Substitutions in a minibinder against a DUF4177 protein

The target is a DUF4177 domain-containing protein from Desulfobulbaceae. The site is mostly a surface of strands, with neighbouring loops and a short helical stretch. The binder has 63 residues, forming a short strand and two helices.

Target sequence: MTPQPYHPAEFRDLLIPSELDWVRDKSMVVKTDSFAGGVLYFSGRVEVNSLTDYFITSMRNSGWKLVGSVKYRDVLMAFNKPYKTATIVISEAEMGRRANVSIYITEEIAKEKGSQLEDATPQPRPFSF

Starting binder: MSESKRELEKNPKSPRELREAKEIIDEAQKELFRSGDFDEEDLREISRNLQRLSSVLEELINQ

Predicted starting complex, target first:
Amino acid sequence: MTPQPYHPAEFRDLLIPSELDWVRDKSMVVKTDSFAGGVLYFSGRVEVNSLTDYFITSMRNSGWKLVGSVKYRDVLMAFNKPYKTATIVISEAEMGRRANVSIYITEEIAKEKGSQLEDATPQPRPFSF
Amino acid sequence: MSESKRELEKNPKSPRELREAKEIIDEAQKELFRSGDFDEEDLREISRNLQRLSSVLEELINQ
């Protein structure tokens, strides 16, 4: 039986590998009339280099374009697709045996003027913090 | 008025937690800007959206 990747709630074009656990109590979602944003945290027993390769492939397969990547203390990868951007930050923990992952994803709803009035799209989101 | 505050209130975050998230986003934006290996238009899009997310968090912190 193969481990199955999963989607973090409404972010259907993100595939999280089964080695990463969703840290729900640190994660949050924000929605406005013109903008939806997610701050998503994951952690698991997996090496940073393995995650880097995984996300490059899985994001491409989900229609994302790699915009750039930087390796400093952490690995930073930025992706876009029409009306969406995602930034993935991967850091080591426990001497490289674990990784922490932060994903910052945004979706533009580009037609909304006067977005001071935030639309209540009723969205039962089990993943909204 | 439908608002992001309602979703956060359902799962409230302390100002400290919001500030920590904002700091990581701001650092990521800075580091991305230093990559030097990027399509400038795509970088501006990423940076703009990170800034928008950071600004929403700042608004929530100041409530």

All structures and outcomes here are predictions, with no affinity measurements behind them. Each candidate is made from the best design so far, the incumbent, and compared with it. Substitutions are always in the binder.

The first candidate carries Lys10Gly and Asn11Gly and is expected to enhance affinity. Neither loop residue does more than graze target Ser27, before or after. Nearby, however, binder Glu7 and Glu9 gain backbone hydrogen bonds to target Lys31 and Val29. The flexible glycines may let the binder's strand pair with the target's. This becomes the incumbent.

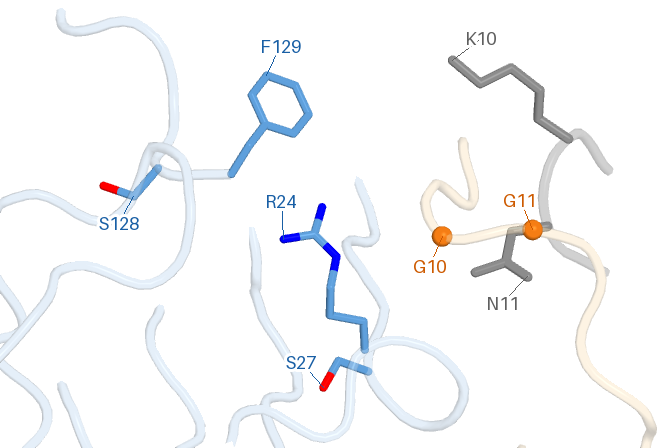
Lys10Gly and Asn11Gly near target Arg24 and Ser27, with old side chains gray, new ones orange and target residues blue. The close-ups each come from a single predicted structure, whose polar contacts are dashed; only those that persist from model to model count as bonds in the text.

With Arg52Lys, the modelled interaction gets weaker. On the binder's second helix, lysine keeps both of arginine's contacts, packing against target Phe35 and forming a salt bridge with Glu108. Binder Asn49 loses a hydrogen bond to target Thr85, but the contacts do not clearly explain the decline. Charge alone seems not to replace arginine, which stays.

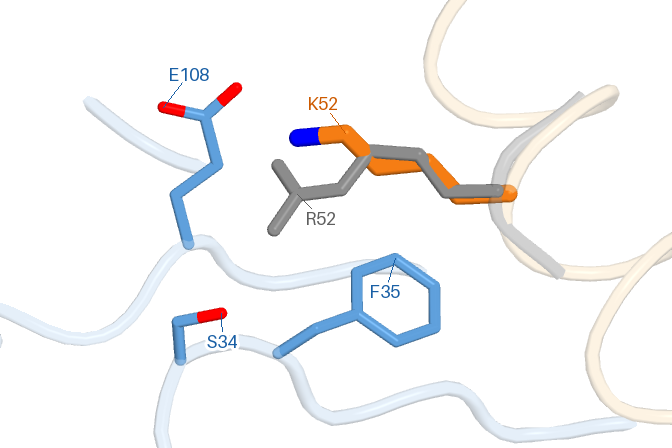
Arg52Lys beside target Ser34, Phe35 and Glu108.

Met1Gly, Leu50Phe and Leu53Glu together rank far worse, and no reliable binding pose emerges. In the incumbent, Met1 touches target Lys111, Leu50 rests on target Tyr104, and Leu53 covers target Gly37, Val39 and Tyr104. Burying a carboxylate on that largely nonpolar patch is a plausible cost, though a bulkier ring at 50 or the lost methionine could contribute.

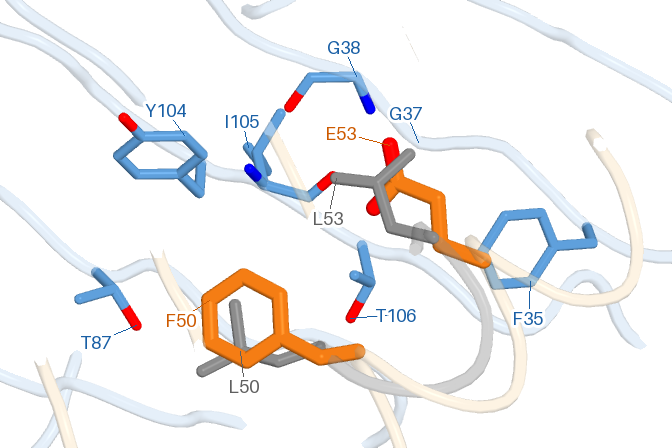
Leu50Phe and Leu53Glu with target Phe35, Gly37, Tyr104 and Thr106.

The next candidate combines Glu7Met, Glu31Val and Asp42Phe. It is predicted to diminish binding sharply and cannot be placed on the target with confidence. It removes three acidic residues: Glu7, which forms a salt bridge with target Lys31; Glu31, which lies against target Tyr72; and Asp42, which pairs with target Lys65 and hydrogen-bonds to Asn80. Nonpolar side chains cannot supply those polar bonds, but the effects cannot be separated.

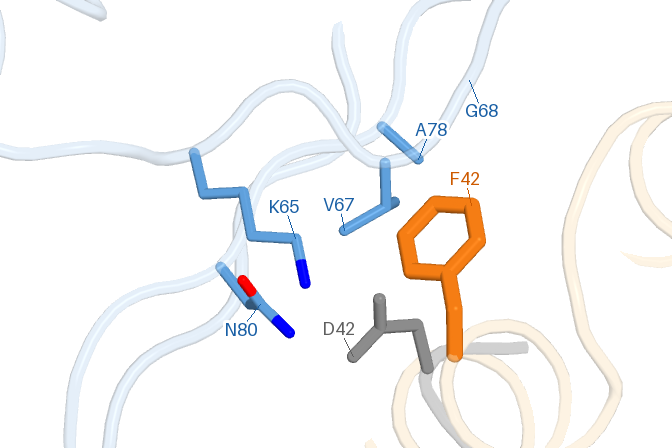
Asp42Phe, laid onto the earlier design's pose, near target Lys65, Val67 and Asn80.

Ile25Leu with Leu32Asp, both in the first helix, is expected to reduce affinity greatly. Leucine at 25 still meets target Tyr104, whereas aspartate at 32 gives up target Leu76 and only brushes Val70. The binder shifts, losing both strand-pairing hydrogen bonds and the contact with target Tyr72. A charge facing nonpolar residues seems the likelier cause.

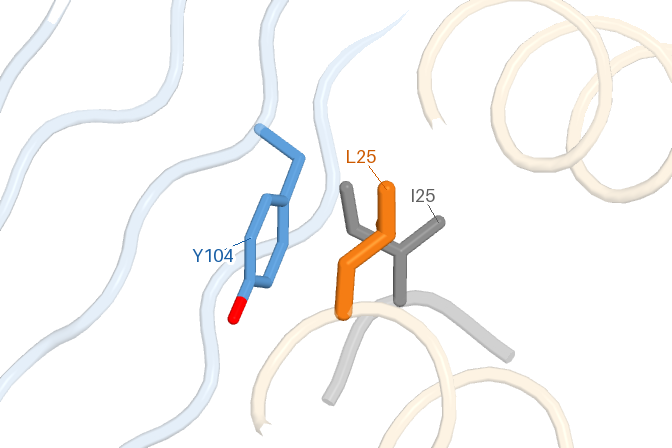
Ile25Leu against target Tyr104.

Lys5Ala, Arg48Ile and Val56Ala leave the ranking about the same. Position 5 is marginal either way, isoleucine at 48 abandons a salt bridge to target Glu108, and alanine at 56 loosens the packing on target Val30 and Phe35. The strand-pairing bonds also disappear, while binder Leu8 and Leu60 pick up target Val29 and Val30, perhaps compensating. The incumbent stands.

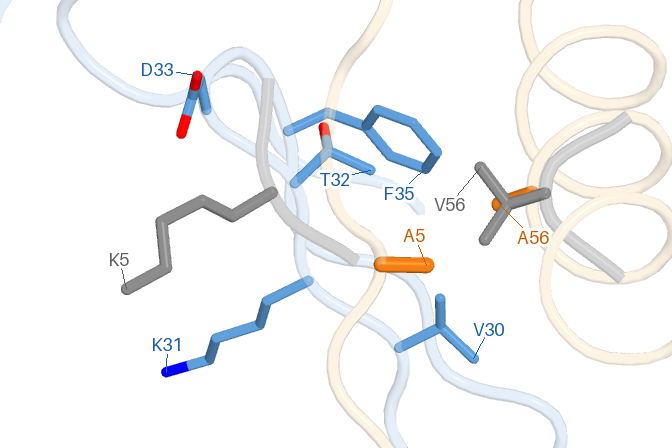
Lys5Ala and Val56Ala near target Val30, Lys31, Thr32, Asp33 and Phe35.

For Leu8Trp, Glu27Lys and Arg52Glu, the modelled interaction gets much weaker, with no dependable pose. The original Leu8 sits against target Met28, where tryptophan may be too large, while binder Glu27 only skims target Tyr72. Glutamate at 52 would put a negative charge where arginine pairs with target Glu108. Crowding and repulsion are both possible.

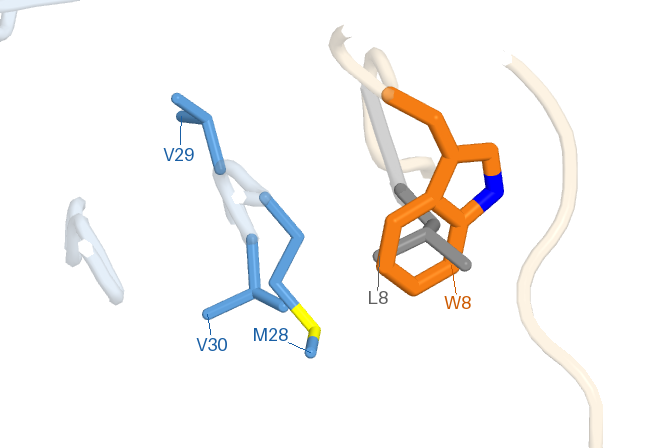
Leu8Trp, laid onto the earlier design's pose, beside target Met28, Val29 and Val30.

Phe38Tyr, in the loop between the helices, is predicted to boost binding substantially. Phenylalanine lies along target Val67, Gly68, Ser69 and Val70. Tyrosine covers Leu66 through Ser69, and binder Arg34 takes up Val70. The added hydroxyl forms no evident hydrogen bond, so the gain may come from better seating of the ring along this strand. This is the new incumbent.

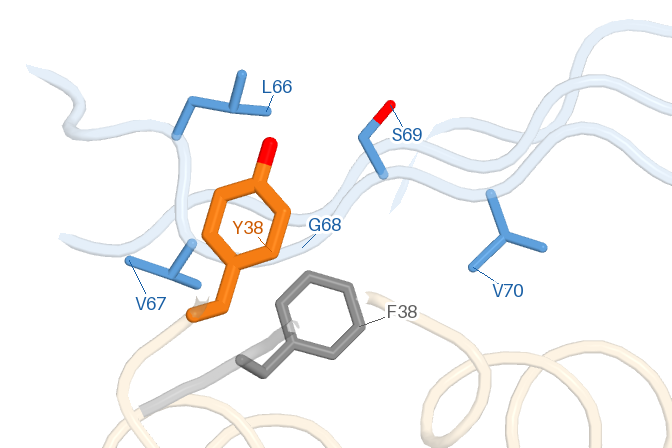
Phe38Tyr along target Leu66, Val67, Gly68, Ser69 and Val70.

A candidate with Lys5His, Glu9Tyr and Ile24Lys ranks better. Tyrosine at 9 trades a salt bridge and a backbone bond for broad packing on target Ala9, Trp22, Arg24, Met28 and Val29. Position 5 leaves target Asp33 and takes over the backbone bond to Lys31 from binder Glu7. Lysine at 24 largely withdraws from target Tyr104, and binder Leu8 and Leu32 also lose packing. The aromatic contact may outweigh these losses, although it is not tested alone. All three are carried forward.

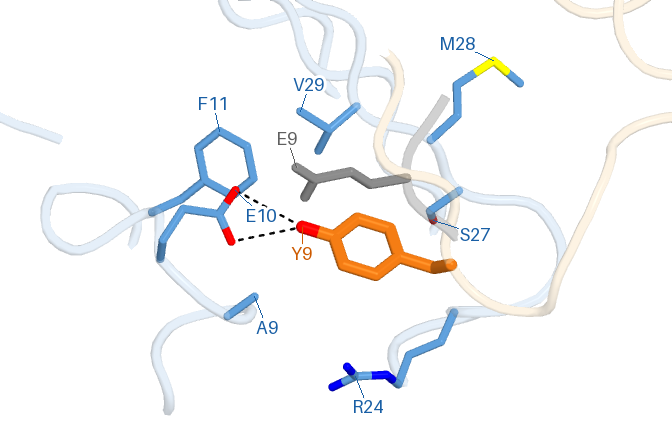
Glu9Tyr, with the old binder laid onto the new pose, near target Ala9, Arg24, Met28 and Val29.

Glu45Arg alone makes no appreciable difference to predicted affinity. Glutamate hydrogen-bonds to target Asn80 and touches Thr85. Arginine packs against both, bonds to the backbone of Lys81 and Lys84, and forms a salt bridge with Glu108. Binder Arg52 loses its own bridge to Glu108, so one arginine may simply be replacing the other. The substitution is set aside.

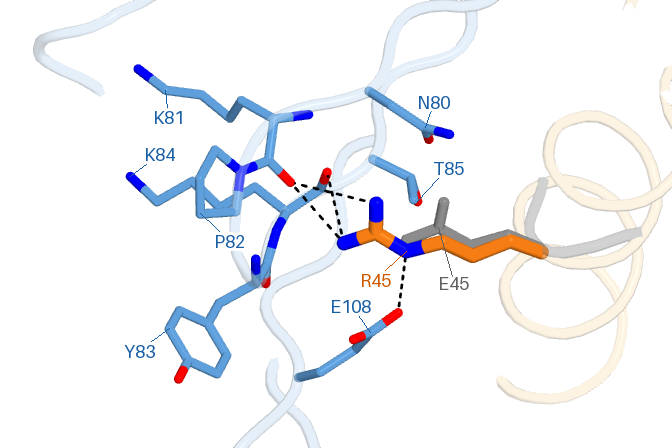
Glu45Arg among target Asn80, Lys81, Lys84, Thr85 and Glu108.

Asp42Lys, Asn49Ser and Arg52Lys are together expected to reduce affinity. Lysine at 42 loses the bonds to target Lys65 and Asn80 and brings a like charge toward Lys65. Lysine at 52, already unfavorable alone, drops a hydrogen bond to target Ser34. Serine at 49 gains hydrogen bonds to target Thr85 and Thr106, apparently too little to compensate, and binder Tyr9 and Tyr38 both shed contacts.

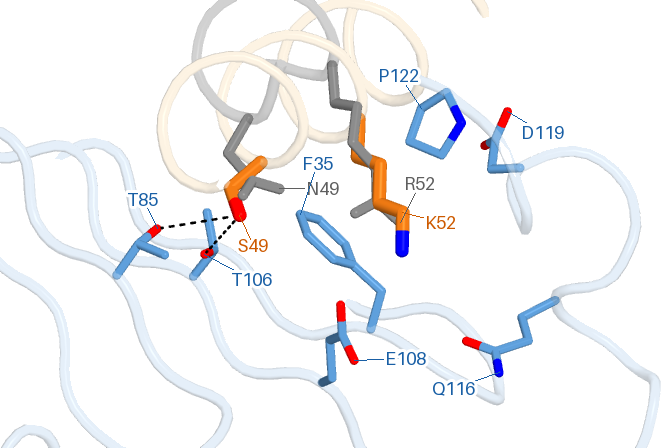
Asn49Ser and Arg52Lys with target Phe35, Thr85, Thr106 and Glu108.

The modelled interaction gets weaker with Lys13Ser, Ser35Lys and Tyr38Phe. Serine at 13 loses lysine's hydrogen bonds to the backbone of target Asp25 and Ser27, along with its packing on Lys26 and Met28. Lysine at 35 loses the bond to the backbone of target Ser69. Phenylalanine at 38 retains only target Gly68 and Ser69, consistent with the earlier preference for tyrosine.

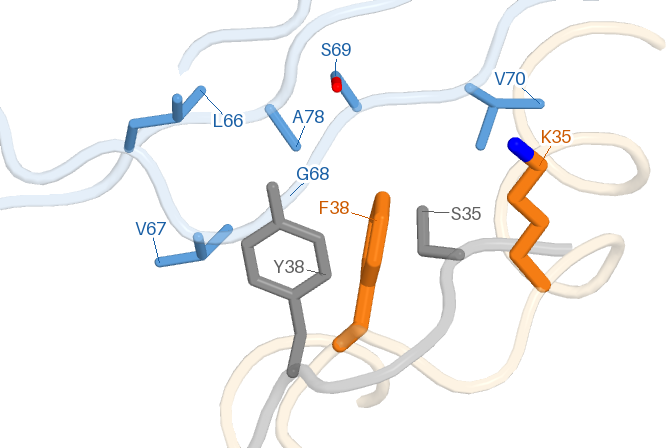
Ser35Lys and Tyr38Phe along target Leu66 to Val70.

Ala21Tyr, Leu32His and Glu45Ser are predicted to diminish binding greatly. Tyrosine at 21 turns light contact into packing on target Lys26, Met28 and Val39, plus a bond to the Lys26 backbone. Histidine at 32 presses more closely on target Leu76 and Ala78 and reaches Thr87, while serine at 45 loses the bond to target Asn80. Binder Arg34, Ser35 and Tyr38 each lose a contact with the target's 66–70 stretch. Added bulk may unseat that region, so new contacts need not mean a better fit.

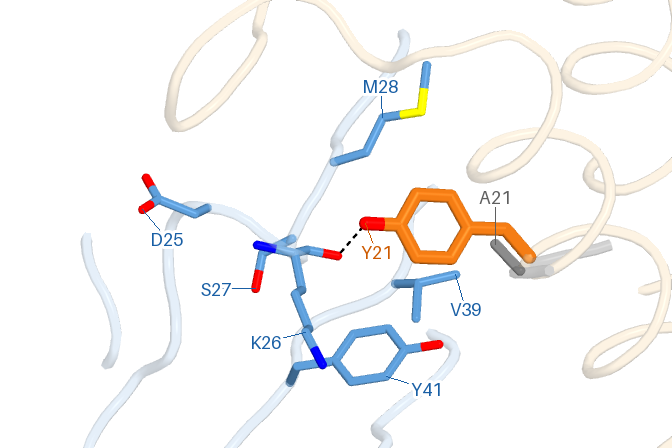
Ala21Tyr near target Lys26, Met28, Val39 and Tyr41.

Tyr9His, Tyr38Asn and Val56Tyr yield a candidate that ranks worse. Histidine at 9 only grazes target Ser27 and Val29, and asparagine at 38 makes no lasting contact. Tyrosine at 56 keeps target Val30 but loses Phe35. The smaller, polar replacements at 9 and 38 give up two broad packing surfaces, probably the main cost.

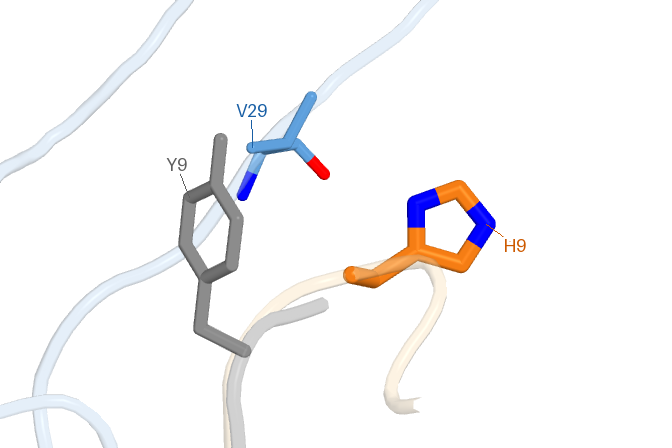
Tyr9His, with the old binder laid onto the new pose, beside target Val29.

With Lys13Tyr and Arg52Asp, the modelled interaction gets far weaker. Tyrosine at 13 still touches target Met28 but lacks lysine's backbone hydrogen bonds. Aspartate at 52 stays on target Phe35 yet loses Ser34 and Glu108, which it may now repel. Both acidic replacements at 52 accompany large declines, though neither is tested alone.

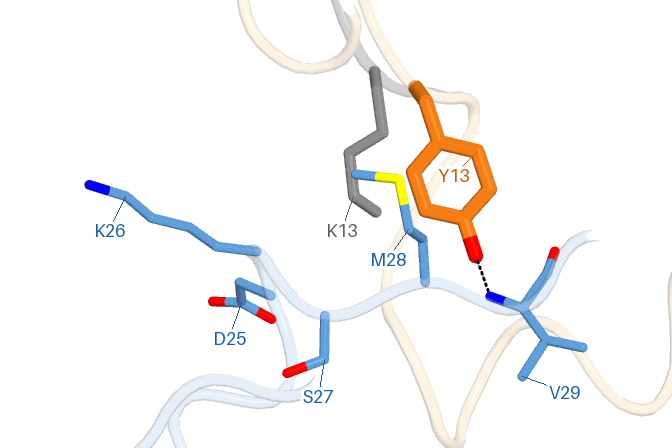
Lys13Tyr near target Asp25, Lys26, Ser27 and Met28.

Leu57Met leaves predicted binding essentially unchanged. Methionine packs against target Met28, which leucine only brushes. Closer nonpolar contact at this end of the second helix seems to add little, and leucine remains.

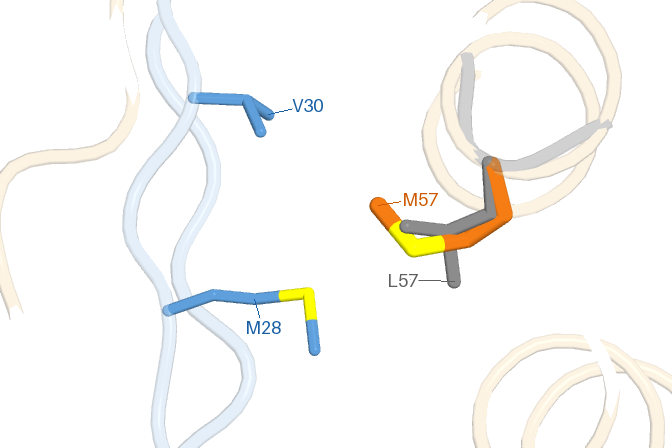
Leu57Met beside target Met28 and Val30.

Asp42Ser with Val56Leu ranks about level with the incumbent. Serine keeps target Val67 but loses the bonds to Lys65 and Asn80. Leucine stays on target Phe35 and exchanges Val30 for Thr32, as binder Leu60 moves onto Val30. Binder Arg52 also loses its polar contacts. New packing may offset these losses, and the salt bridge at 42 appears dispensable in this combination. Neither substitution is kept.

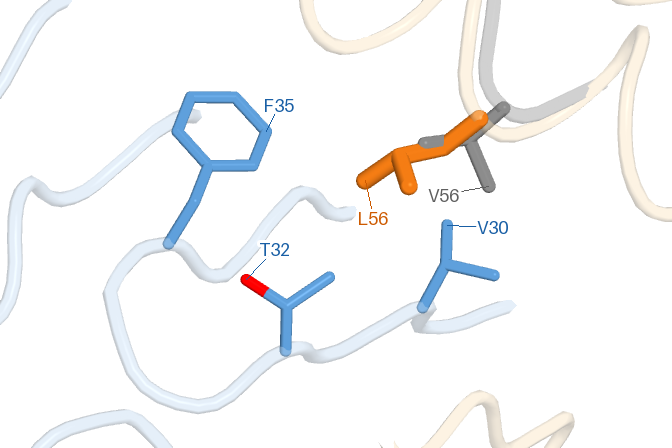
Val56Leu with target Val30, Thr32 and Phe35.

Arg6Ile, Glu45Arg and Asn49Gln are expected to enhance affinity. Isoleucine at 6 lightly touches target Val30, Lys31 and Thr32, where arginine had no stable contact. Arginine at 45 keeps the hydrogen bond to target Asn80 and adds the Lys81 backbone and Glu108. The longer glutamine at 49 extends from target Thr106 to Thr85 and Glu108. Binder Glu7 regains its backbone bond and Leu8 returns to target Met28, while binder Tyr9 leaves target Trp22, Arg24 and Met28 for Lys31. Since Glu45Arg alone is neutral, the gain presumably needs at least one of its companions. This becomes the incumbent.

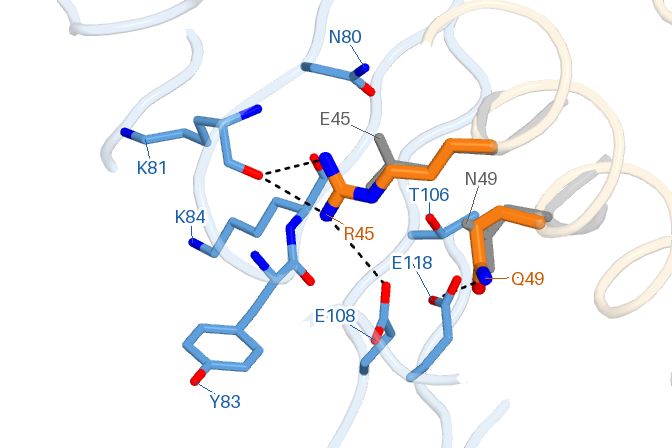
Glu45Arg and Asn49Gln among target Asn80, Lys81, Thr106 and Glu108.

That candidate is the overall best, ranking far better than the start, with a confidently predicted interface. It carries Lys5His, Arg6Ile, Glu9Tyr, Lys10Gly, Asn11Gly, Ile24Lys, Phe38Tyr, Glu45Arg and Asn49Gln.

Final binder: MSESHIELYGGPKSPRELREAKEKIDEAQKELFRSGDYDEEDLRRISRQLQRLSSVLEELINQ

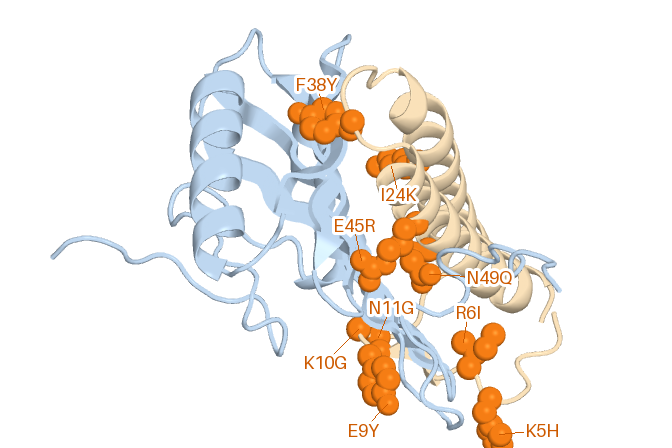
The whole final complex, with the target pale blue, the binder pale orange and side chains that differ from the start as orange spheres.

The predictions favor a binder that pairs its short strand with target Val29 and Lys31, with tyrosine at binder position 9, glycines at 10 and 11, and Lys13 reaching the backbone of target Asp25 and Ser27. The clearest single preference is tyrosine at binder position 38, lying over target Val67 and Gly68. Nonpolar binder residues cover the middle of the site: Leu8 and Leu18 on target Met28, Ile25 and Leu50 on Tyr104, Ile46 on Val67 and Ala78, and Leu53 on Phe35, Gly37 and Val39.

At the polar edge, the predictions favor arginine at binder position 52, beside target Ser34 and Phe35. Arginine at 45 with glutamine at 49 suits the area around target Asn80, Thr85 and Glu108, at least alongside Ile6. Binder Asp42 complements target Lys65, though serine is tolerated in one combination, and positions 56 and 57 allow some nonpolar variation.

Mostly on evidence from combined substitutions, the predictions argue against acidic residues at binder positions 32, 52 and 53, lysine or phenylalanine at 42, and bulky rings at 8, 21 and 50. They also disfavor replacing Lys13, Arg52 or either of the tyrosines at 9 and 38.